The target is bacterial ribosome-binding factor A, a protein that helps the small ribosomal subunit mature. The site is an extended surface that runs from a helix and a hydrophobic loop, across a beta sheet, and along the helix near the target's C-terminus.

Target sequence: MSYKRSDRVADVIKEEVASMILHGDIKDPRIGFVTITRVELTPDLKEAKVFFSQIGSAEDKAKSRNGLNHASGYVRRALAKRLDLRHIPNVSFVFDDSLEYADHIEKVIKEMKEGGGR

The starting design is a helical minibinder of 77 residues: SFEVYVRTQRIFAKALGKLRVVVKYVKDEDFESARSLMEEIVRDLEEAVKELGEKHLKQLLARSKKILRKVERIIAQ

A model of the two together, with the target as the first chain:
Amino acid sequence: MSYKRSDRVADVIKEEVASMILHGDIKDPRIGFVTITRVELTPDLKEAKVFFSQIGSAEDKAKSRNGLNHASGYVRRALAKRLDLRHIPNVSFVFDDSLEYADHIEKVIKEMKEGGGR
Amino acid sequence: SFEVYVRTQRIFAKALGKLRVVVKYVKDEDFESARSLMEEIVRDLEEAVKELGEKHLKQLLARSKKILRKVERIIAQ
């Protein structure tokens, strides 16, 4: 499998942000147990969407999203110190809803069958 | 401990990545592939819980088992 440059940089960002969360470097009491699942980086390397997942209530997830995004500037500056990148992307945190979608598989299938007729 | 937490995060992320693929199989109405992948996810998580005993892995395992039962129920109808 060949790697694009943006994919390689995205993997590095994923590992570094995960490490920051692991070591408590992002100090915000709103942030619960979150897992960094993937990073989407634009080809020009200017914007990074950092996807995270969390098991919990909608309120807990919203608190974590708010805390992480409040820390985006700090995360970007920390990446600048830790990585030897020519340009450090702007960082935003987006919830990965794959688990929530999977929890509702029966509803998704029911809607597909009803929408498709028979 | 730090190593357990790192292992937990890696296992959690991998399981979530596979769940994204399960959702794709469900949307394509490939329920047999969805079931097979869910069985793999459950096996991996059972092994991880047995080794690490970490509470978030236990939670993900419980939810994954429920998802597997839903897929199995769909196949059985």

All structures and binding outcomes here are computed predictions, and none comes from an experiment. Each variant is made from, and compared with, the best design so far, which I call the working design.

V23Y, in the binder's first helix, is predicted to be harmful. Valine rests against Tyr101 and Ala102 of the target. Tyrosine keeps Tyr101 but exchanges Ala102 for His104 and Ile105, and the binder shifts, taking its Phe12 away from target Phe33. The ring probably needs more room than the original pose allows, so Val23 stays.

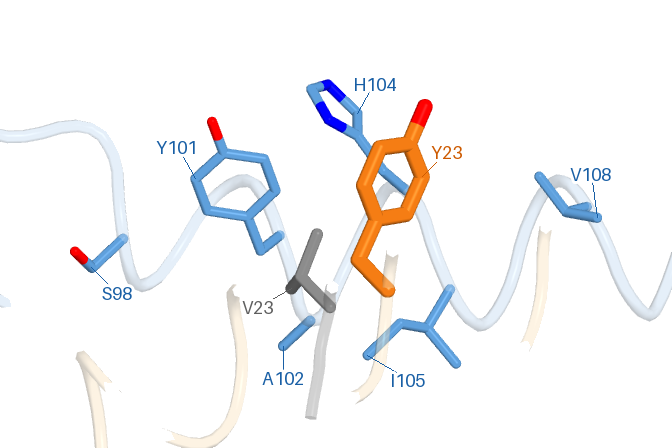
V23Y near target Tyr101, Ala102, His104 and Ile105, with the old side chain in gray, the new one in orange and target residues in blue. The close-ups each come from a single predicted structure, whose polar contacts are dashed; some don't hold up in repeat predictions, and the text doesn't count them.

F2I, at the start of the same helix, is predicted to be neutral. Phenylalanine leans on target His23, whereas isoleucine finds no lasting partner, and binder Val26 also loses touch with target Ile109. These peripheral contacts appear to contribute little. The working design is unchanged.

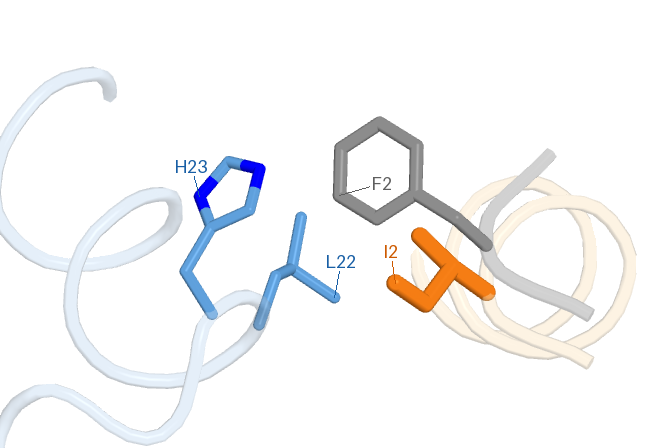
F2I beside target Leu22 and His23.

At the binder's C-terminus, Q77G is predicted to be harmless, though it brings no gain and is not kept. Neither glutamine nor glycine engages the target consistently, which likely explains the indifference. Elsewhere, binder Arg20 moves from target Ser98 to Arg38 without apparent cost.

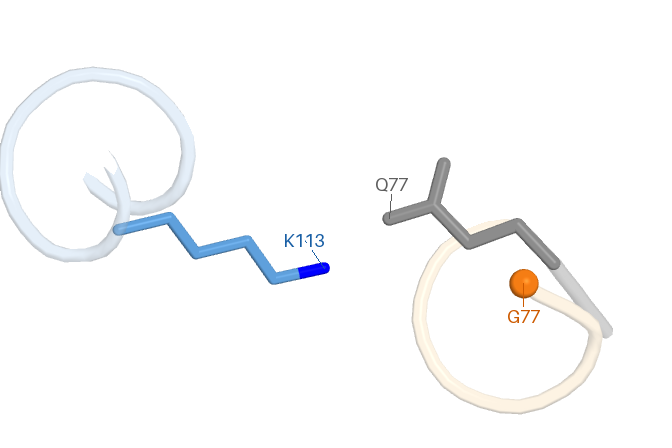
Q77G with target Lys113.

With F12D in the first helix, the design is expected to be a weaker binder. Phenylalanine lies against the hydrophobic target residues Phe33 and Ile55, and aspartate leaves both to hydrogen-bond with Thr35. That bond and a new salt bridge from binder Arg63 to target Glu100 apparently cannot repay the lost packing and the cost of placing a charge by a nonpolar patch. The mutation is dropped.

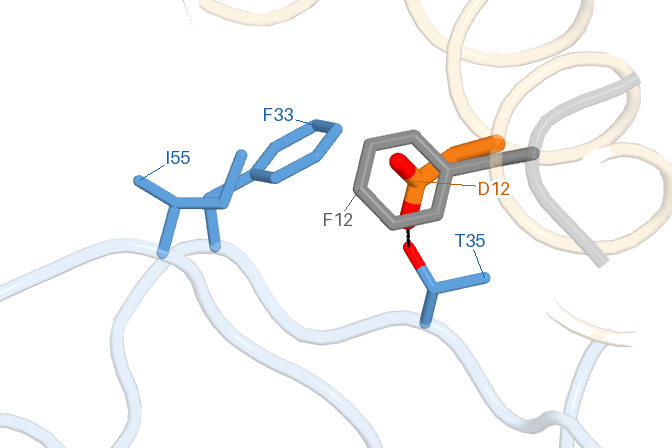
F12D among target Phe33, Thr35 and Ile55.

L19I, further along the first helix, is predicted to be beneficial. Leucine only grazes target Leu99 and Ala102, while isoleucine settles against Leu99. Other contacts adjust too: binder Leu16 gains target Ser53 and binder Val23 gains target Ser98, although binder Val26 loses target Ile109. Leucine and isoleucine are the same size, so the benefit probably comes from shape, with a branch nearer the backbone fitting this spot better. Ile19 enters the working design.

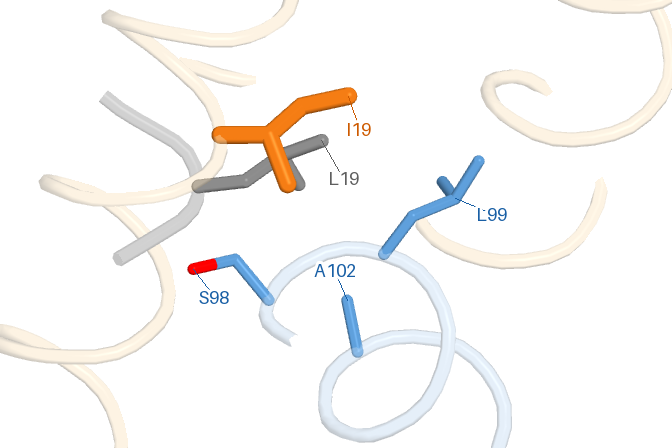
L19I facing target Ser98, Leu99 and Ala102.

One helical turn earlier, L16K is predicted to be strongly deleterious. Leucine covers Thr35, Thr37 and Ser53 on the target's sheet. With lysine, the binder cannot be placed reliably, so there are no new contacts to interpret. A plausible cause is that a charged group would have to shed water to occupy this covered surface. Leu16 is retained.

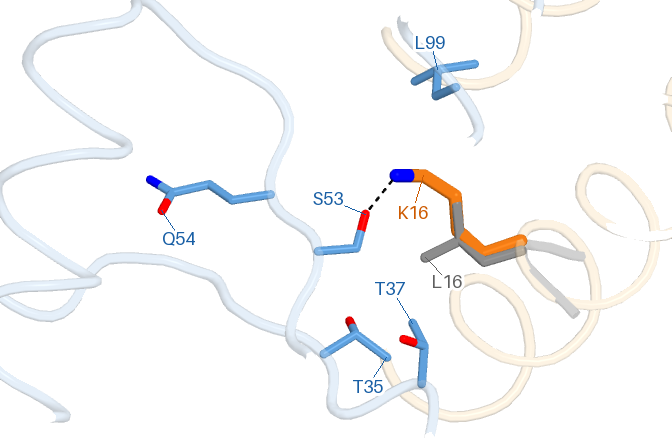
L16K with target Thr35, Thr37, Ser53 and Leu99.

L60V, in the third helix, is far inferior by the score. Leucine spans target Ile55 and Leu99, linking a loop to the target's terminal helix, but valine reaches only Ile55. The binder's first helix is affected as well: Thr8 leaves target Phe33, and Leu16 trades target Thr35 and Ser53 for Leu99. Hydrophobicity alone seems insufficient here without the length to bridge both partners, and the working design keeps Leu60.

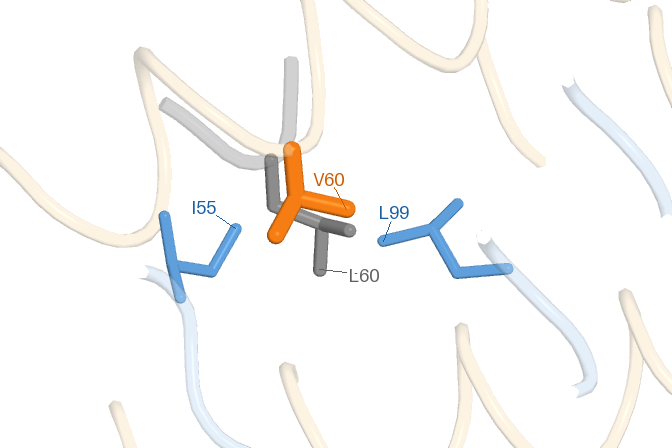
L60V next to target Ile55 and Leu99.

The Q9V variant, back in the first helix, is expected to be a much weaker binder. Glutamine sits against target Leu22 and Phe33 while hydrogen-bonding to Thr35 and the backbone of Val34. Valine preserves the nonpolar contacts, but its side chain cannot form hydrogen bonds. Some packing also changes elsewhere, yet the simplest reading is that the amide anchors this helix at the edge of the target's sheet. Gln9 stays.

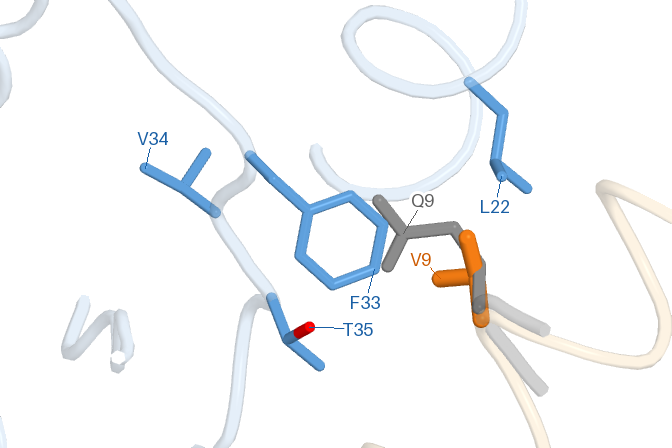
Q9V with target Leu22, Phe33, Val34 and Thr35.

K70N, in the third helix, is predicted to be neutral. Lysine lies along target Asp103 and Glu106 and donates a hydrogen bond to the Asp103 backbone, while the shorter asparagine touches only Glu106. A bond made by a flexible lysine may be worth little when water can substitute for it. The variant is not carried forward.

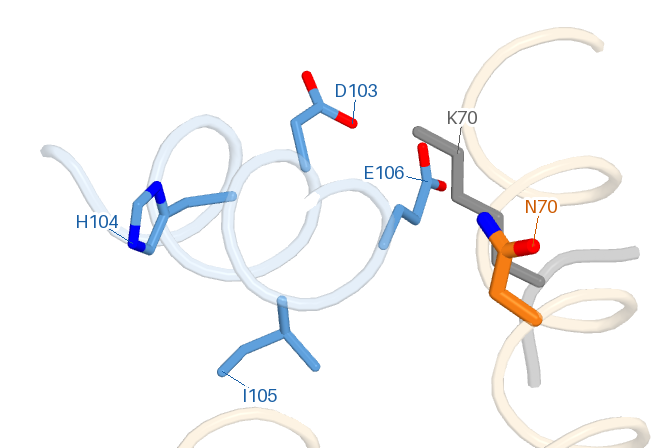
K70N alongside target Asp103 and Glu106.

F12M is predicted to be helpful. In the working design, the phenylalanine contacts target Phe33, Thr35 and Ile55. Methionine holds only Phe33, while at the far end of the interface binder Glu29 picks up target Met112. The contacts alone do not explain the gain. Perhaps a flexible nonpolar chain fits more easily than a rigid ring, without the penalty suggested for aspartate. Met12 joins Ile19 in the working design.

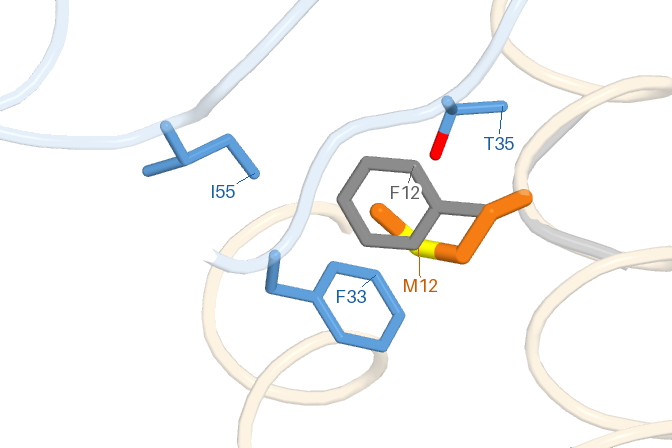
F12M among target Phe33, Thr35 and Ile55.

K65R, in the third helix, is about level with the working design by the score. Neither residue has a persistent target contact, and the positive charge is conserved, so the interface has little reason to respond. Lys65 remains.

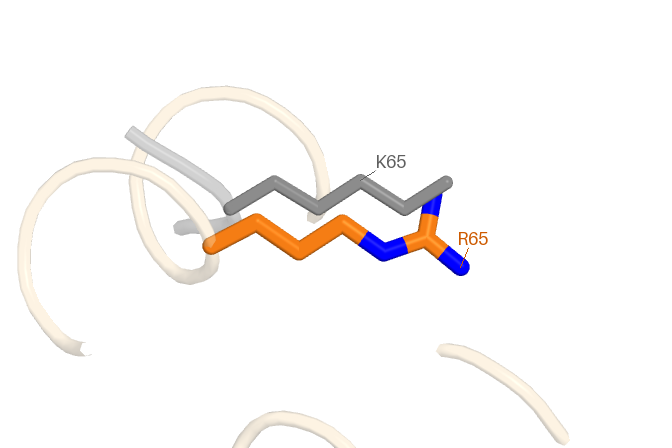
K65R, with no target residue near enough to be drawn.

The L16F mutation is predicted to be harmless but no improvement. Leucine now touches target Thr35 and Ser53, and phenylalanine extends that footprint to Thr37 and Leu99. Considering lysine as well, this position seems to care more about nonpolar character than exact size, and broader contact does not automatically help. The working design keeps leucine.

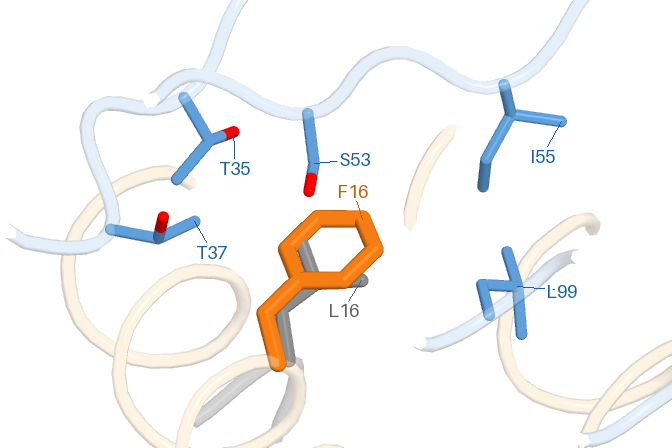
L16F with target Thr35, Thr37, Ser53 and Leu99.

A13Y, also in the first helix, is predicted to be deleterious. Alanine just brushes target Thr35 and Ile36. Tyrosine reaches Ile36 and Lys14 and hydrogen-bonds to the latter, so the contacts by themselves give no reason for the loss. The large ring may carry a crowding or desolvation cost that outweighs them. Ala13 is retained.

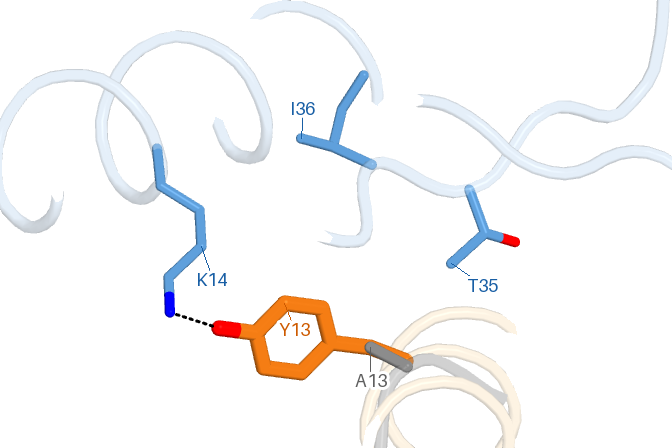
A13Y near target Lys14, Thr35 and Ile36.

For R20H, the predicted effect is neutral. This first-helix arginine lies against target Arg38, bringing like charges together. Histidine hydrogen-bonds to Arg38 and Ser98 instead, but binder Val23 loses target Ala102 and binder Ile74 loses target Ile109. Better local chemistry may be offset by poorer packing elsewhere, and the mutation is not adopted.

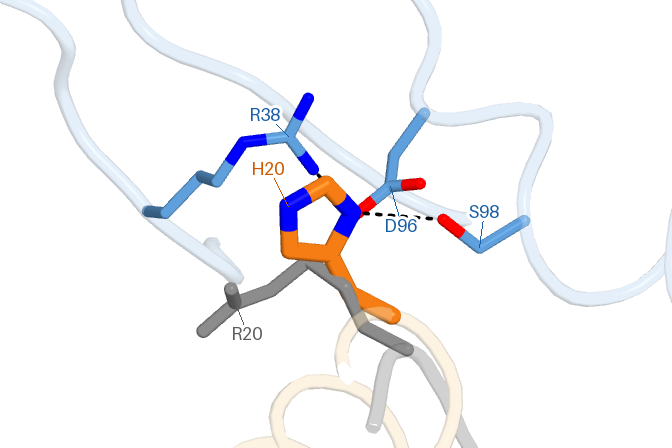
R20H with target Arg38, Asp96 and Ser98.

R73K, near the end of the third helix, is predicted to be harmless. Arginine forms a salt bridge with target Glu106, which lysine scarcely reaches. This ion pair probably adds little, as is common at the solvated rim of an interface. With nothing gained, Arg73 stays.

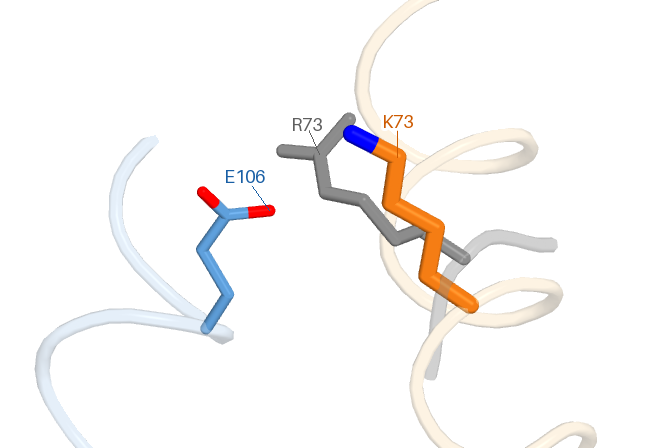
R73K opposite target Glu106.

The I19V variant is expected to bind about as well as the working design. Isoleucine contacts target Leu99, and valine keeps that contact while adding Ser98. Both branch at the beta carbon, unlike the original leucine, which supports the idea that shape near the backbone matters more here than length. Ile19 is kept.

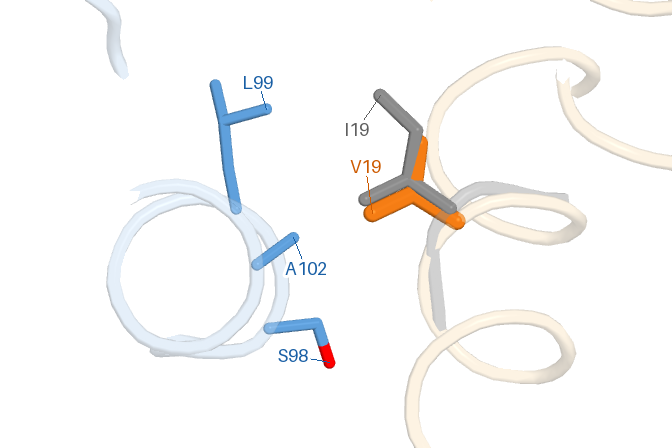
I19V facing target Ser98, Leu99 and Ala102.

The best design overall is F12M/L19I. It is far superior to the starting design by the score, and its interface is modelled with confidence.

Final sequence: SFEVYVRTQRIMAKALGKIRVVVKYVKDEDFESARSLMEEIVRDLEEAVKELGEKHLKQLLARSKKILRKVERIIAQ

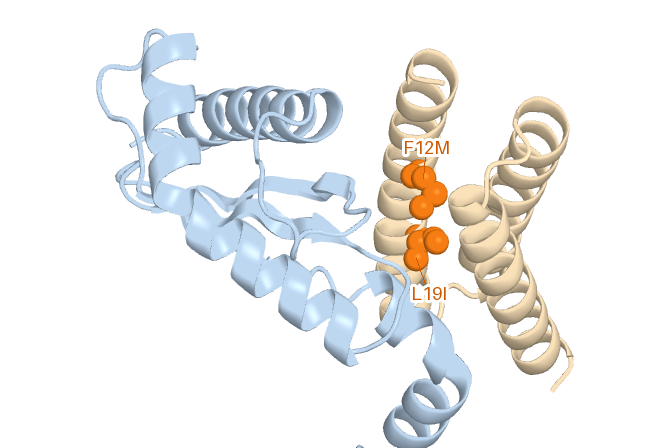
The final complex, with the target in pale blue, the binder in pale orange and the F12M/L19I side chains as orange spheres.

For this target, the predictions favor a hydrophobic interface with a well-placed polar anchor. That anchor is binder Gln9, which hydrogen-bonds to target Thr35 and the Val34 backbone. Along the same binder helix, they favor methionine at position 12 against target Phe33, leucine or phenylalanine at 16 over the sheet, and isoleucine or valine at 19 against target Leu99. On the third helix, position 60 appears to need the reach of leucine to span target Ile55 and Leu99.

The predictions argue against aspartate at binder position 12, lysine at 16, valine at 9 or 60, and a bulky tyrosine in place of the small residues at 13 and 23. Binder positions 2, 20, 65, 70, 73 and 77 tolerate the mutations tried, so they look like the safer places to vary a design while its central packing and glutamine anchor stay intact.